The starting design was a 122-residue nanobody against the KhpB N-terminal domain-containing RNA-binding protein of a Candidatus Bathyarchaeota archaeon. All structures and binding outcomes here came from prediction, not measurement.

Target sequence: MPEIIIDVSELKSKANGETIRELEDFLREKLGIEISFAGDEARIDSENIKKSYLKVILKKFLHKVDLKENFRVLSKGNNIFMFKERKVWVPPEE

Starting nanobody: QVQLQESGGGLVQAGGSLRLSCAASGRTFNLYKMGWFRQAPGKEREFVAAVYWSDGDTYNADSVKGRFTISRDNAKNTVSLQMNSLKPEDTAVYYCAAEQLLPGGRRTYLYWGQGTQVTVSS

Folding the sequences together gives this model.
């Protein structure tokens, strides 16, 4: 069974640990899955989860925590996703 | 909740240098980014430089790369902007900005300082 890997290295280093805990809670709530962290990687048993759907869910998480303008979700080969920092700071309109 | 105070602005000749500082006070937990924007008369406010508070990583706008350096002092909740090789085009009001990550519902709030004038004469 292939594992899906979510690389949270940039999200963890640039945001905070509470954001990573919220990601864990969000994935549990939305997908009903157990996840485990090993260092900067979250690992998910992928047998019943489509990769395209997971990418959508990860983007929804960024929206929920107001980080969608700071990070994007990259697909990095088979079964690997990454939160990648955008290095852009556009002020919101007043 | 968070107050930002800039200092260090002024008048300088082209080719000169200035160092701006911005101190954050108030409820300064979970800061995410701090940095600088600037606004010249008749133009929109534009990004200059930022530092991520957690890991100290930085990035600059292309127009100031190689000339401006942002740095932080976590112990004092302060960021500085070292501006070298100043040009008349750098004349603007420079605004400190900070983003804070709030717990529970996960929102970012963006705070602004009052601005400090930098004038670069020919």
């Amino acid at each position: 069974m292939p594992e899906i890997i979510i690389d949270v290295s940039e999200l963890k280093s640039k945001a905070n640990g509470e954001t990573i805990r919220e990601l864990e809670d969000f994935l549990r709530e939305k997908l009903g899955i157990e996840i485990s962290f090993a260092g900067d990687e979250a690992r998910i048993d992928s047998e019943n989860i489509k990769k395209s759907y997971l990418k959508v869910i990860l983007k929804k998480f960024l929206h929920k925590v107001d980080l969608k303008e700071n990070f994007r979700v990259l697909s990095k080969g088979n079964n690997i996703f990454m939160f990648k920092e955008r290095k852009v700071w556009v002020p919101p309109e007043e | 909740q968070v107050q930002l105070q800039e200092s260090g602005g002024g008048l300088v000749q082209a080719g000169g240098s200035l160092r701006l500082s911005c101190a954050a006070s108030g409820r300064t937990f979970n800061l995410y980014k701090m940095g600088w924007f600037r606004q010249a008369p008749g133009k929109e406010r534009e990004f200059v430089a930022a530092v991520y508070w957690s890991d100290g990583d930085t990035y600059n706008a292309d127009s100031v790369k190689g000339r401006f350096t942002i740095s932080r002092d976590n112990a004092k909740n302060t960021v500085s902007l070292q501006m070298n090789s100043l040009k008349p085009e750098d004349t603007a009001v420079y605004y400190c900005a900070a983003e804070q990550l709030l717990p529970g519902g996960r929102r970012t709030y963006l705070y602004w300082g009052q601005g400090t004038q930098v004038t670069v004469s020919s």

Residues were numbered sequentially along each chain, not by an antibody scheme. The nanobody surrounded the target's loop residue Trp89 with Lys33, Phe37, Phe47, Ala50, Ala97, Glu99 and Leu110. Its CDR2 met the target's Ser13, Lys14 and Glu85, while CDR3 reached the target's Glu18, Glu22, Val65 and Asp66. Each mutant was built on, and compared with, the best design so far, called the template.

The first mutant had leucine in place of Ser54, a CDR2 residue that hydrogen-bonded to the backbone of the target's Ser13. With this substitution, binding was expected to strengthen, and the mutant became the template. Leu54 packed against Ser13, and the binder's Tyr32 gained a hydrogen bond to the target's Glu85. Nonpolar contact apparently repaid the lost bond.

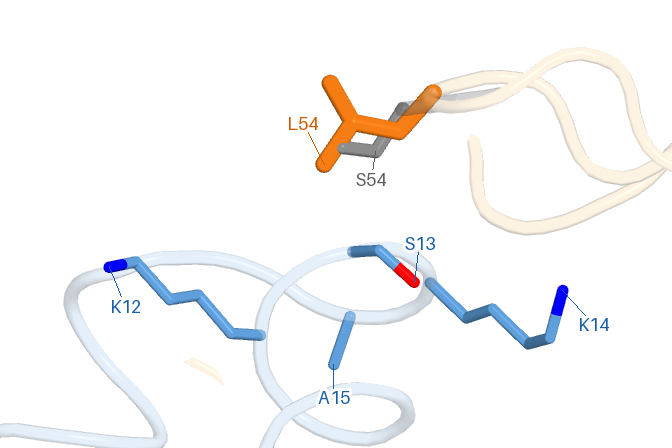
Leucine in place of Ser54 near target Lys12 to Ala15, with the old side chain gray, the new one orange and target residues blue. Only one of the repeated predictions is pictured each time, with dashes for its possible hydrogen bonds; the discussion ignores those that don't recur across predictions.

Next came phenylalanine in place of Tyr32 and alanine in place of Gly105. Tyr32, in CDR1, lay against the target's Lys14, Ala15 and Asn70 and bonded to Glu85; Gly105, in CDR3, only grazed the target. The prediction placed this mutant above the template, and both substitutions were kept. Phe32 gave up the bond but added the target's Leu67 and Phe71, while Ala105 made no steady contact. A purely hydrophobic ring may have suited that patch, although neither change was tested alone.

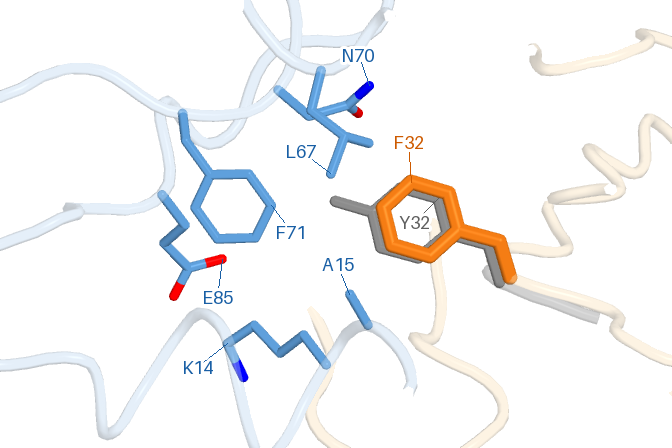
Phenylalanine in place of Tyr32, with target Lys14, Leu67, Phe71 and Glu85.

Aspartate in place of Lys33 was paired with asparagine in place of Asp55. Lys33, in CDR1, hydrogen-bonded to the target's Asn70 and Val88 backbone and lay along Trp89. Asp55, in CDR2, hydrogen-bonded to the target's Ser13 and formed a salt bridge with Lys14. The resulting complex was predicted to be far less stable. No reliable pose emerged, plausibly because aspartate lacked lysine's reach and donor group while asparagine lacked the charge to pair with Lys14.

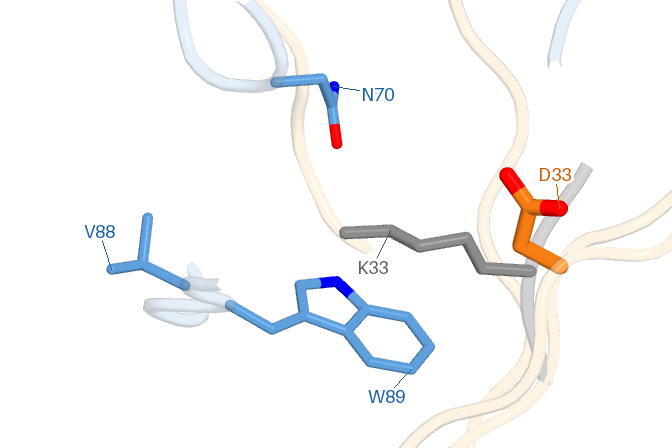
Aspartate in place of Lys33, overlaid on the template's pose, with target Asn70, Val88 and Trp89.

Another mutant carried serine in place of Phe32, alanine in place of Tyr52 and isoleucine in place of Leu110. Phe32 covered the patch around the target's Phe71, Tyr52 in CDR2 packed on Lys14 and bonded to Glu85, and Leu110 in CDR3 touched Trp89, Pro91 and Pro92. The computed verdict was much weaker binding. The nanobody could not be placed confidently; removing two rings beside Lys14 probably cost too much packing.

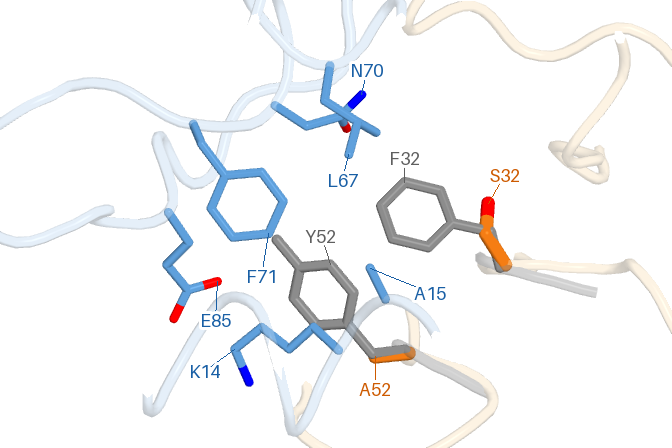
Serine and alanine in place of Phe32 and Tyr52, overlaid on the template's pose, with target Lys14, Phe71 and Glu85.

CDR2 then received arginine in place of Tyr52, leucine in place of Asp55 and serine in place of Asp57. All three originals engaged the target's Lys14, the aspartates through salt bridges. Predicted binding suffered badly. No dependable pose was found, perhaps because two negative charges had gone and a positive one had arrived beside that lysine.

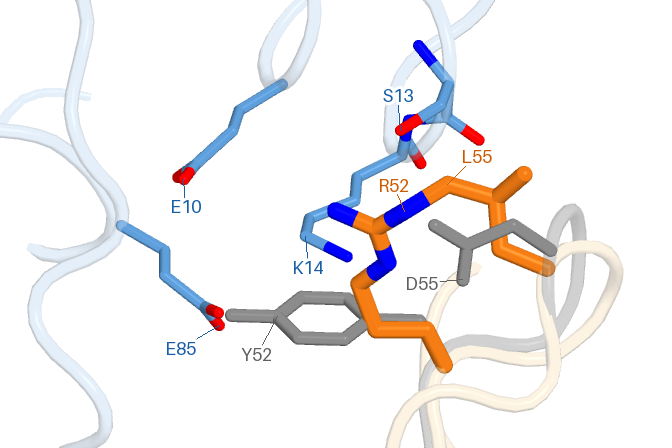
Arginine and leucine in place of Tyr52 and Asp55, overlaid on the template's pose, with target Ser13, Lys14 and Glu85.

Glutamate in place of Asp55, partner of the target's Ser13 and Lys14, came with leucine in place of Arg106, a CDR3 residue that by then only brushed Glu22 and Lys64 to Asp66. With both applied, binding was expected to weaken sharply. Leu106 packed on the target's Glu22 and Val65, but Glu55 lost both hydrogen bond and salt bridge, and the binder's Tyr59 lost its bond to the target's Val88 backbone. Side-chain length at position 55 may therefore have mattered as well as charge.

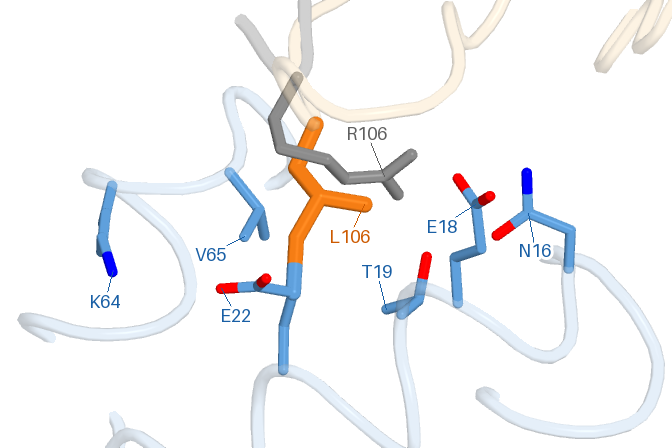
Leucine in place of Arg106, with target Glu18, Glu22, Lys64 and Val65.

Methionine in place of Phe32, lysine in place of Tyr52 and asparagine in place of Asp55 altered three residues that all touched the target's Lys14. Modelling put this mutant far below the template. It had no trustworthy pose, and the likely cause was that Lys14 had lost two rings and an acid while gaining a like-charged neighbor.

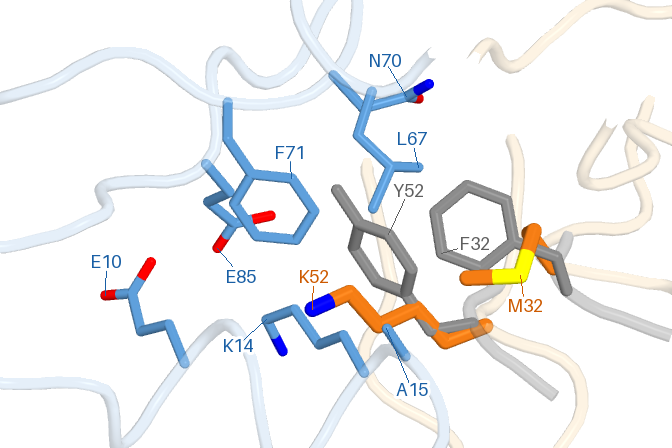
Methionine and lysine in place of Phe32 and Tyr52, overlaid on the template's pose, with target Lys14, Phe71 and Glu85.

In CDR3, phenylalanine went in place of Leu101, alanine in place of Gly104 and phenylalanine in place of Leu110. Leu101 had touched the target's Ala15, Gly104 had skimmed Glu18 and Glu22, and Leu110 had packed on Trp89, Pro91 and Pro92. The complex was predicted to be more stable, and all three entered the template. Phe101 extended to the target's Val65 and Leu67, though Phe32 no longer reached the latter. Phe110 kept the same partners, and Ala104 had no lasting contact. Larger rings probably filled these hydrophobic surfaces better, but their contributions could not be separated.

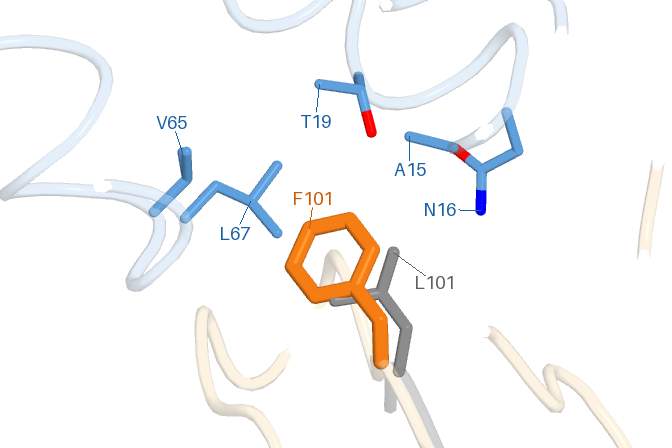
Phenylalanine in place of Leu101, with target Ala15, Val65 and Leu67.

Serine in place of Phe32 was then combined with arginine in place of Lys33. The ring had rested on the target's Lys14, Ala15, Asn70 and Phe71, and the lysine on Asn70, Val88 and Trp89. The computed call was weaker binding. Ser32 merely grazed Lys14, while Arg33 held Val88 and Trp89 but dropped Asn70. The binder's Tyr59 and Glu99 also lost their bonds to Val88 and Trp89, respectively. Both the vacated patch and the disturbed bonding probably contributed.

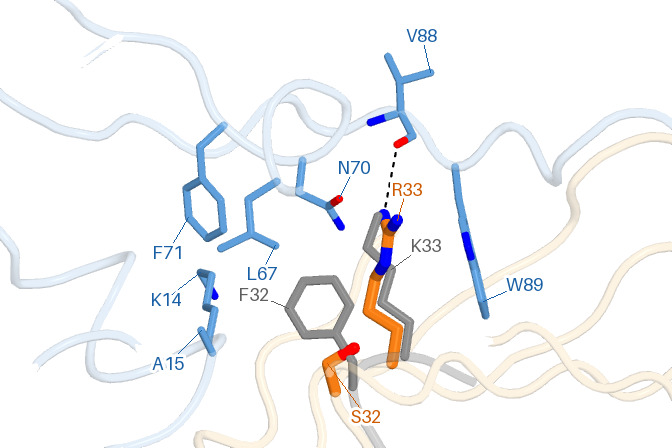
Serine and arginine in place of Phe32 and Lys33, with target Asn70, Phe71, Val88 and Trp89.

Leucine in place of Asp55, which bound the target's Ser13 and Lys14, accompanied valine in place of Ala97, a CDR3 residue against Trp89. Modelled binding suffered severely. No convincing pose remained: leucine could not form a salt bridge, and branched valine may have crowded the tryptophan.

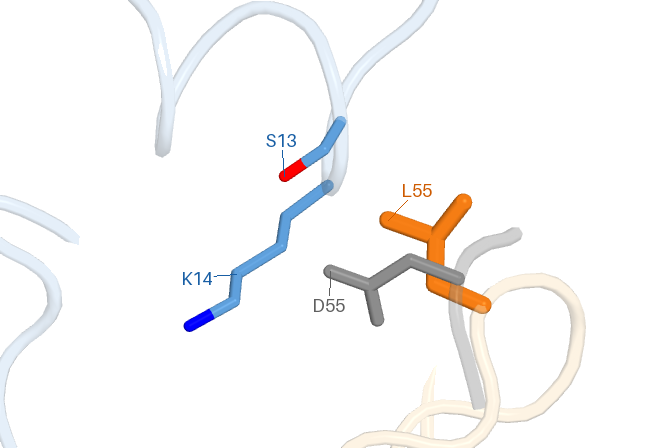
Leucine in place of Asp55, with target Ser13 and Lys14.

CDR3 next took leucine in place of Pro103, which touched the target's Glu18, and arginine in place of Thr108, which hydrogen-bonded to Asp66. Binding was expected to persist about unchanged, so the template stood. Leu103 added the target's Thr19, Glu22 and Val65, and Arg108 formed a salt bridge with Asp66. However, the binder's Phe32 and Phe101 both left the target's Ala15, which may have cancelled the gains.

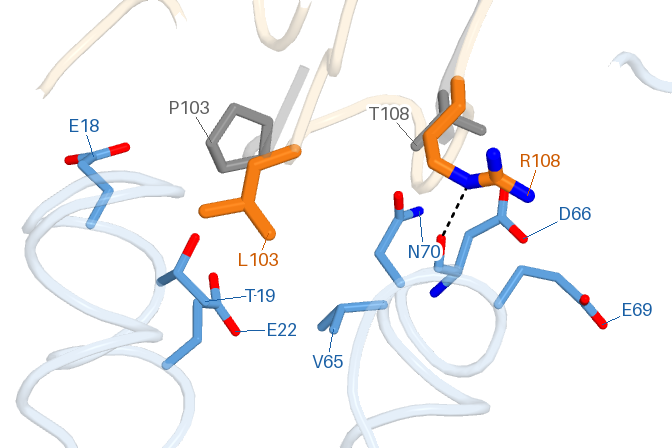
Leucine and arginine in place of Pro103 and Thr108, with target Glu18, Glu22, Val65 and Asp66.

Lysine in place of Gly35 and tryptophan in place of Ala97 changed two small residues beside the target's Trp89, which Gly35, in CDR1, only just reached. The prediction ranked this mutant well beneath the template, by a large margin. Its pose was unresolved, probably because the bulky side chains took the space Trp89 needed.

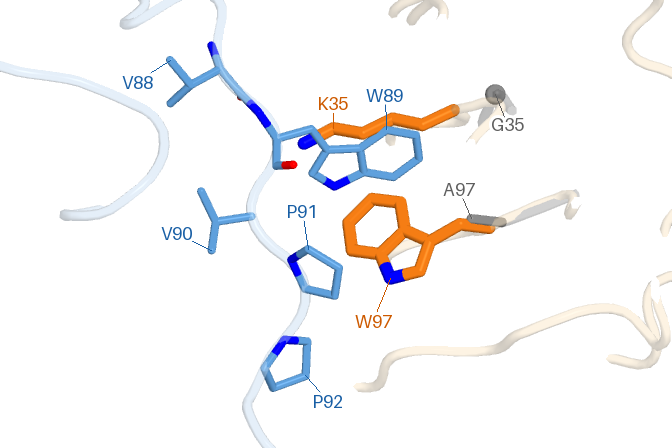
Lysine and tryptophan in place of Gly35 and Ala97, overlaid on the template's pose, with target Val88 to Pro92.

A further mutant had serine in place of Gly35, near the target's Trp89, with leucine in place of Tyr52 and threonine in place of Asp55, the partners of Ser13, Lys14 and Glu85. Its complex was computed to be much less stable. No clear placement emerged. Leucine could not hydrogen-bond to Glu85 and threonine offered Lys14 no charge, either of which could have contributed.

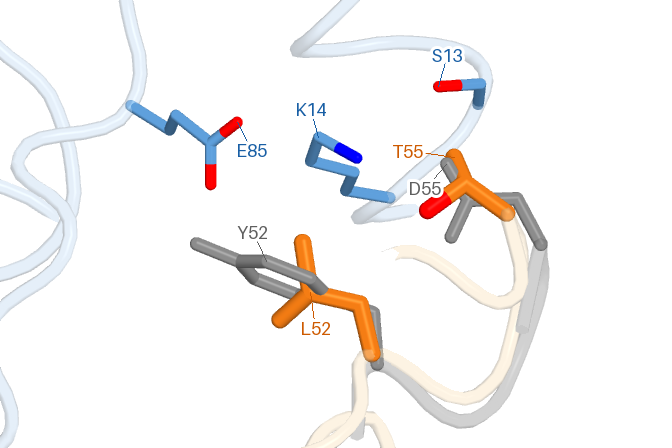
Leucine and threonine in place of Tyr52 and Asp55, overlaid on the template's pose, with target Ser13, Lys14 and Glu85.

Glutamate in place of Phe32, the ring against the target's Ala15 and Phe71, was joined by phenylalanine in place of Gly35, beside Trp89. The predicted result was far weaker binding. The model settled on no pose, perhaps because a charge faced a largely nonpolar patch while a new ring obstructed Trp89.

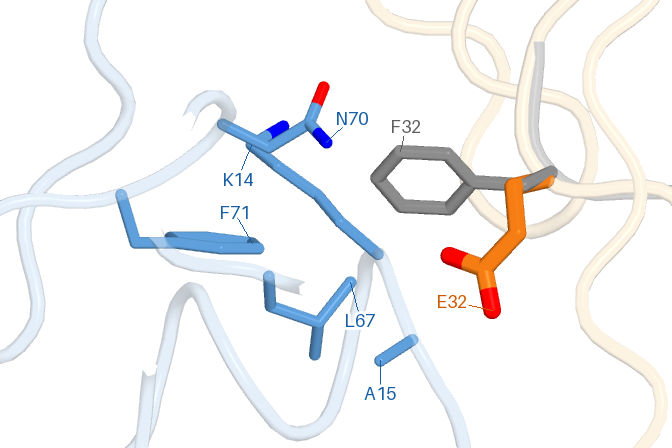
Glutamate in place of Phe32, overlaid on the template's pose, with target Lys14, Ala15, Leu67 and Phe71.

Then came serine in place of Leu54, asparagine in place of Asp55 and glutamine in place of Glu99. Leu54 packed on the target's Ser13, Lys14 and Asn16, Asp55 held Ser13 and Lys14, and Glu99 in CDR3 hydrogen-bonded to Trp89. Predicted binding declined. Ser54 bonded to the target's backbone, and Gln99 kept Trp89 and added Asn70, but Asn55 made only faint contact and the binder's Lys33 lost its bond to Val88. The new hydrogen bonds apparently could not replace the salt bridge and leucine packing.

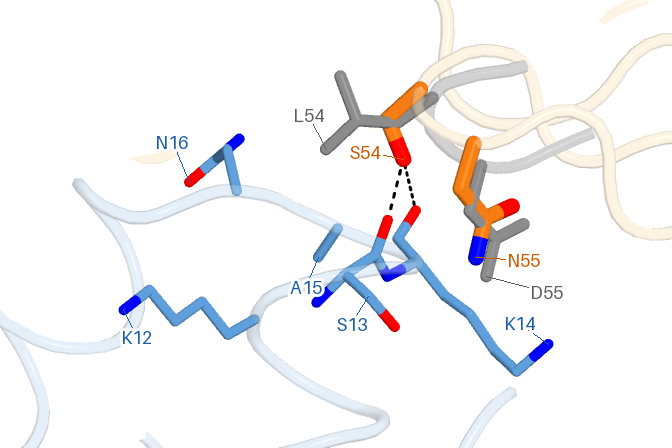
Serine and asparagine in place of Leu54 and Asp55, with target Lys12 to Asn16.

Tryptophan in place of Lys33 changed only the residue linking the target's Asn70, Val88 and Trp89. With it, binding was expected to weaken greatly. No credible pose survived, suggesting that a bulky, rigid ring could not stand in for lysine's slender chain and hydrogen-bonding tip.

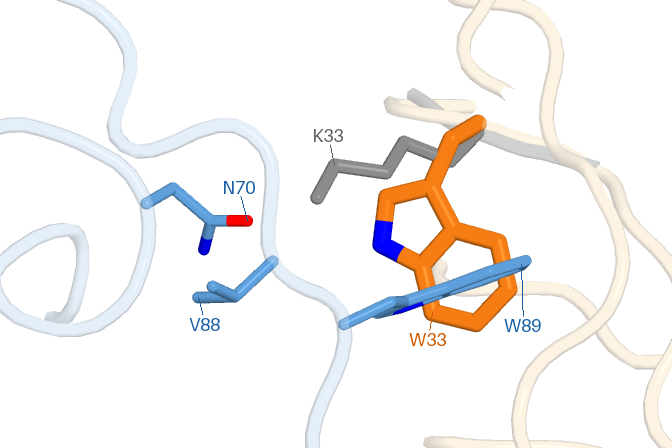
Tryptophan in place of Lys33, overlaid on the template's pose, with target Asn70, Val88 and Trp89.

The best design was thus the template carrying Phe32, Leu54, Phe101, Ala104, Ala105 and Phe110. It was predicted to bind far better than the start, with moderate confidence in the modelled interface.

Final nanobody: QVQLQESGGGLVQAGGSLRLSCAASGRTFNLFKMGWFRQAPGKEREFVAAVYWLDGDTYNADSVKGRFTISRDNAKNTVSLQMNSLKPEDTAVYYCAAEQFLPAARRTYFYWGQGTQVTVSS

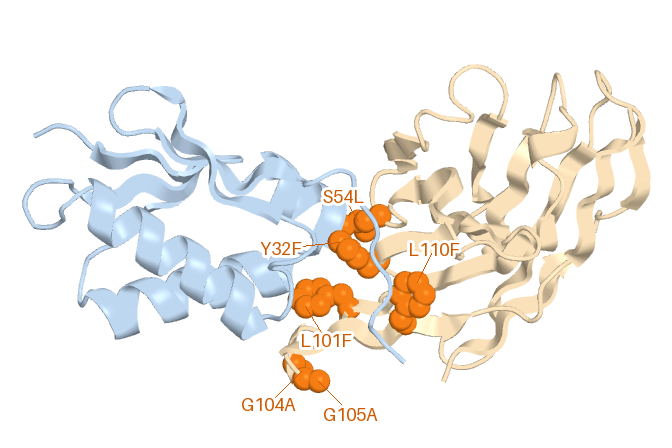
The final complex, with the target pale blue, the binder pale orange and side chains differing from the start as orange spheres.

The predictions favored a binder that left room for the target's Trp89, with small residues at 35 and 97, lysine at 33 and a hydrogen-bonding partner at 99. Around the target's Ser13, Lys14 and Glu85, they favored Tyr52 and Asp55, with Asp57 supplying another salt bridge. Every mutant that changed Asp55 fared worse, though none changed it alone. Predicted gains came with hydrophobic side chains: leucine at 54 and phenylalanines at 32, 101 and 110, facing the target's Phe71, Val65 and Leu67, and Pro91 and Pro92, respectively. Only the leucine was tested singly. The predictions argued against bulk at 33, 35 or 97, small or charged residues at 32, positive charge beside the target's Lys14, and adding contacts at the cost of existing ones.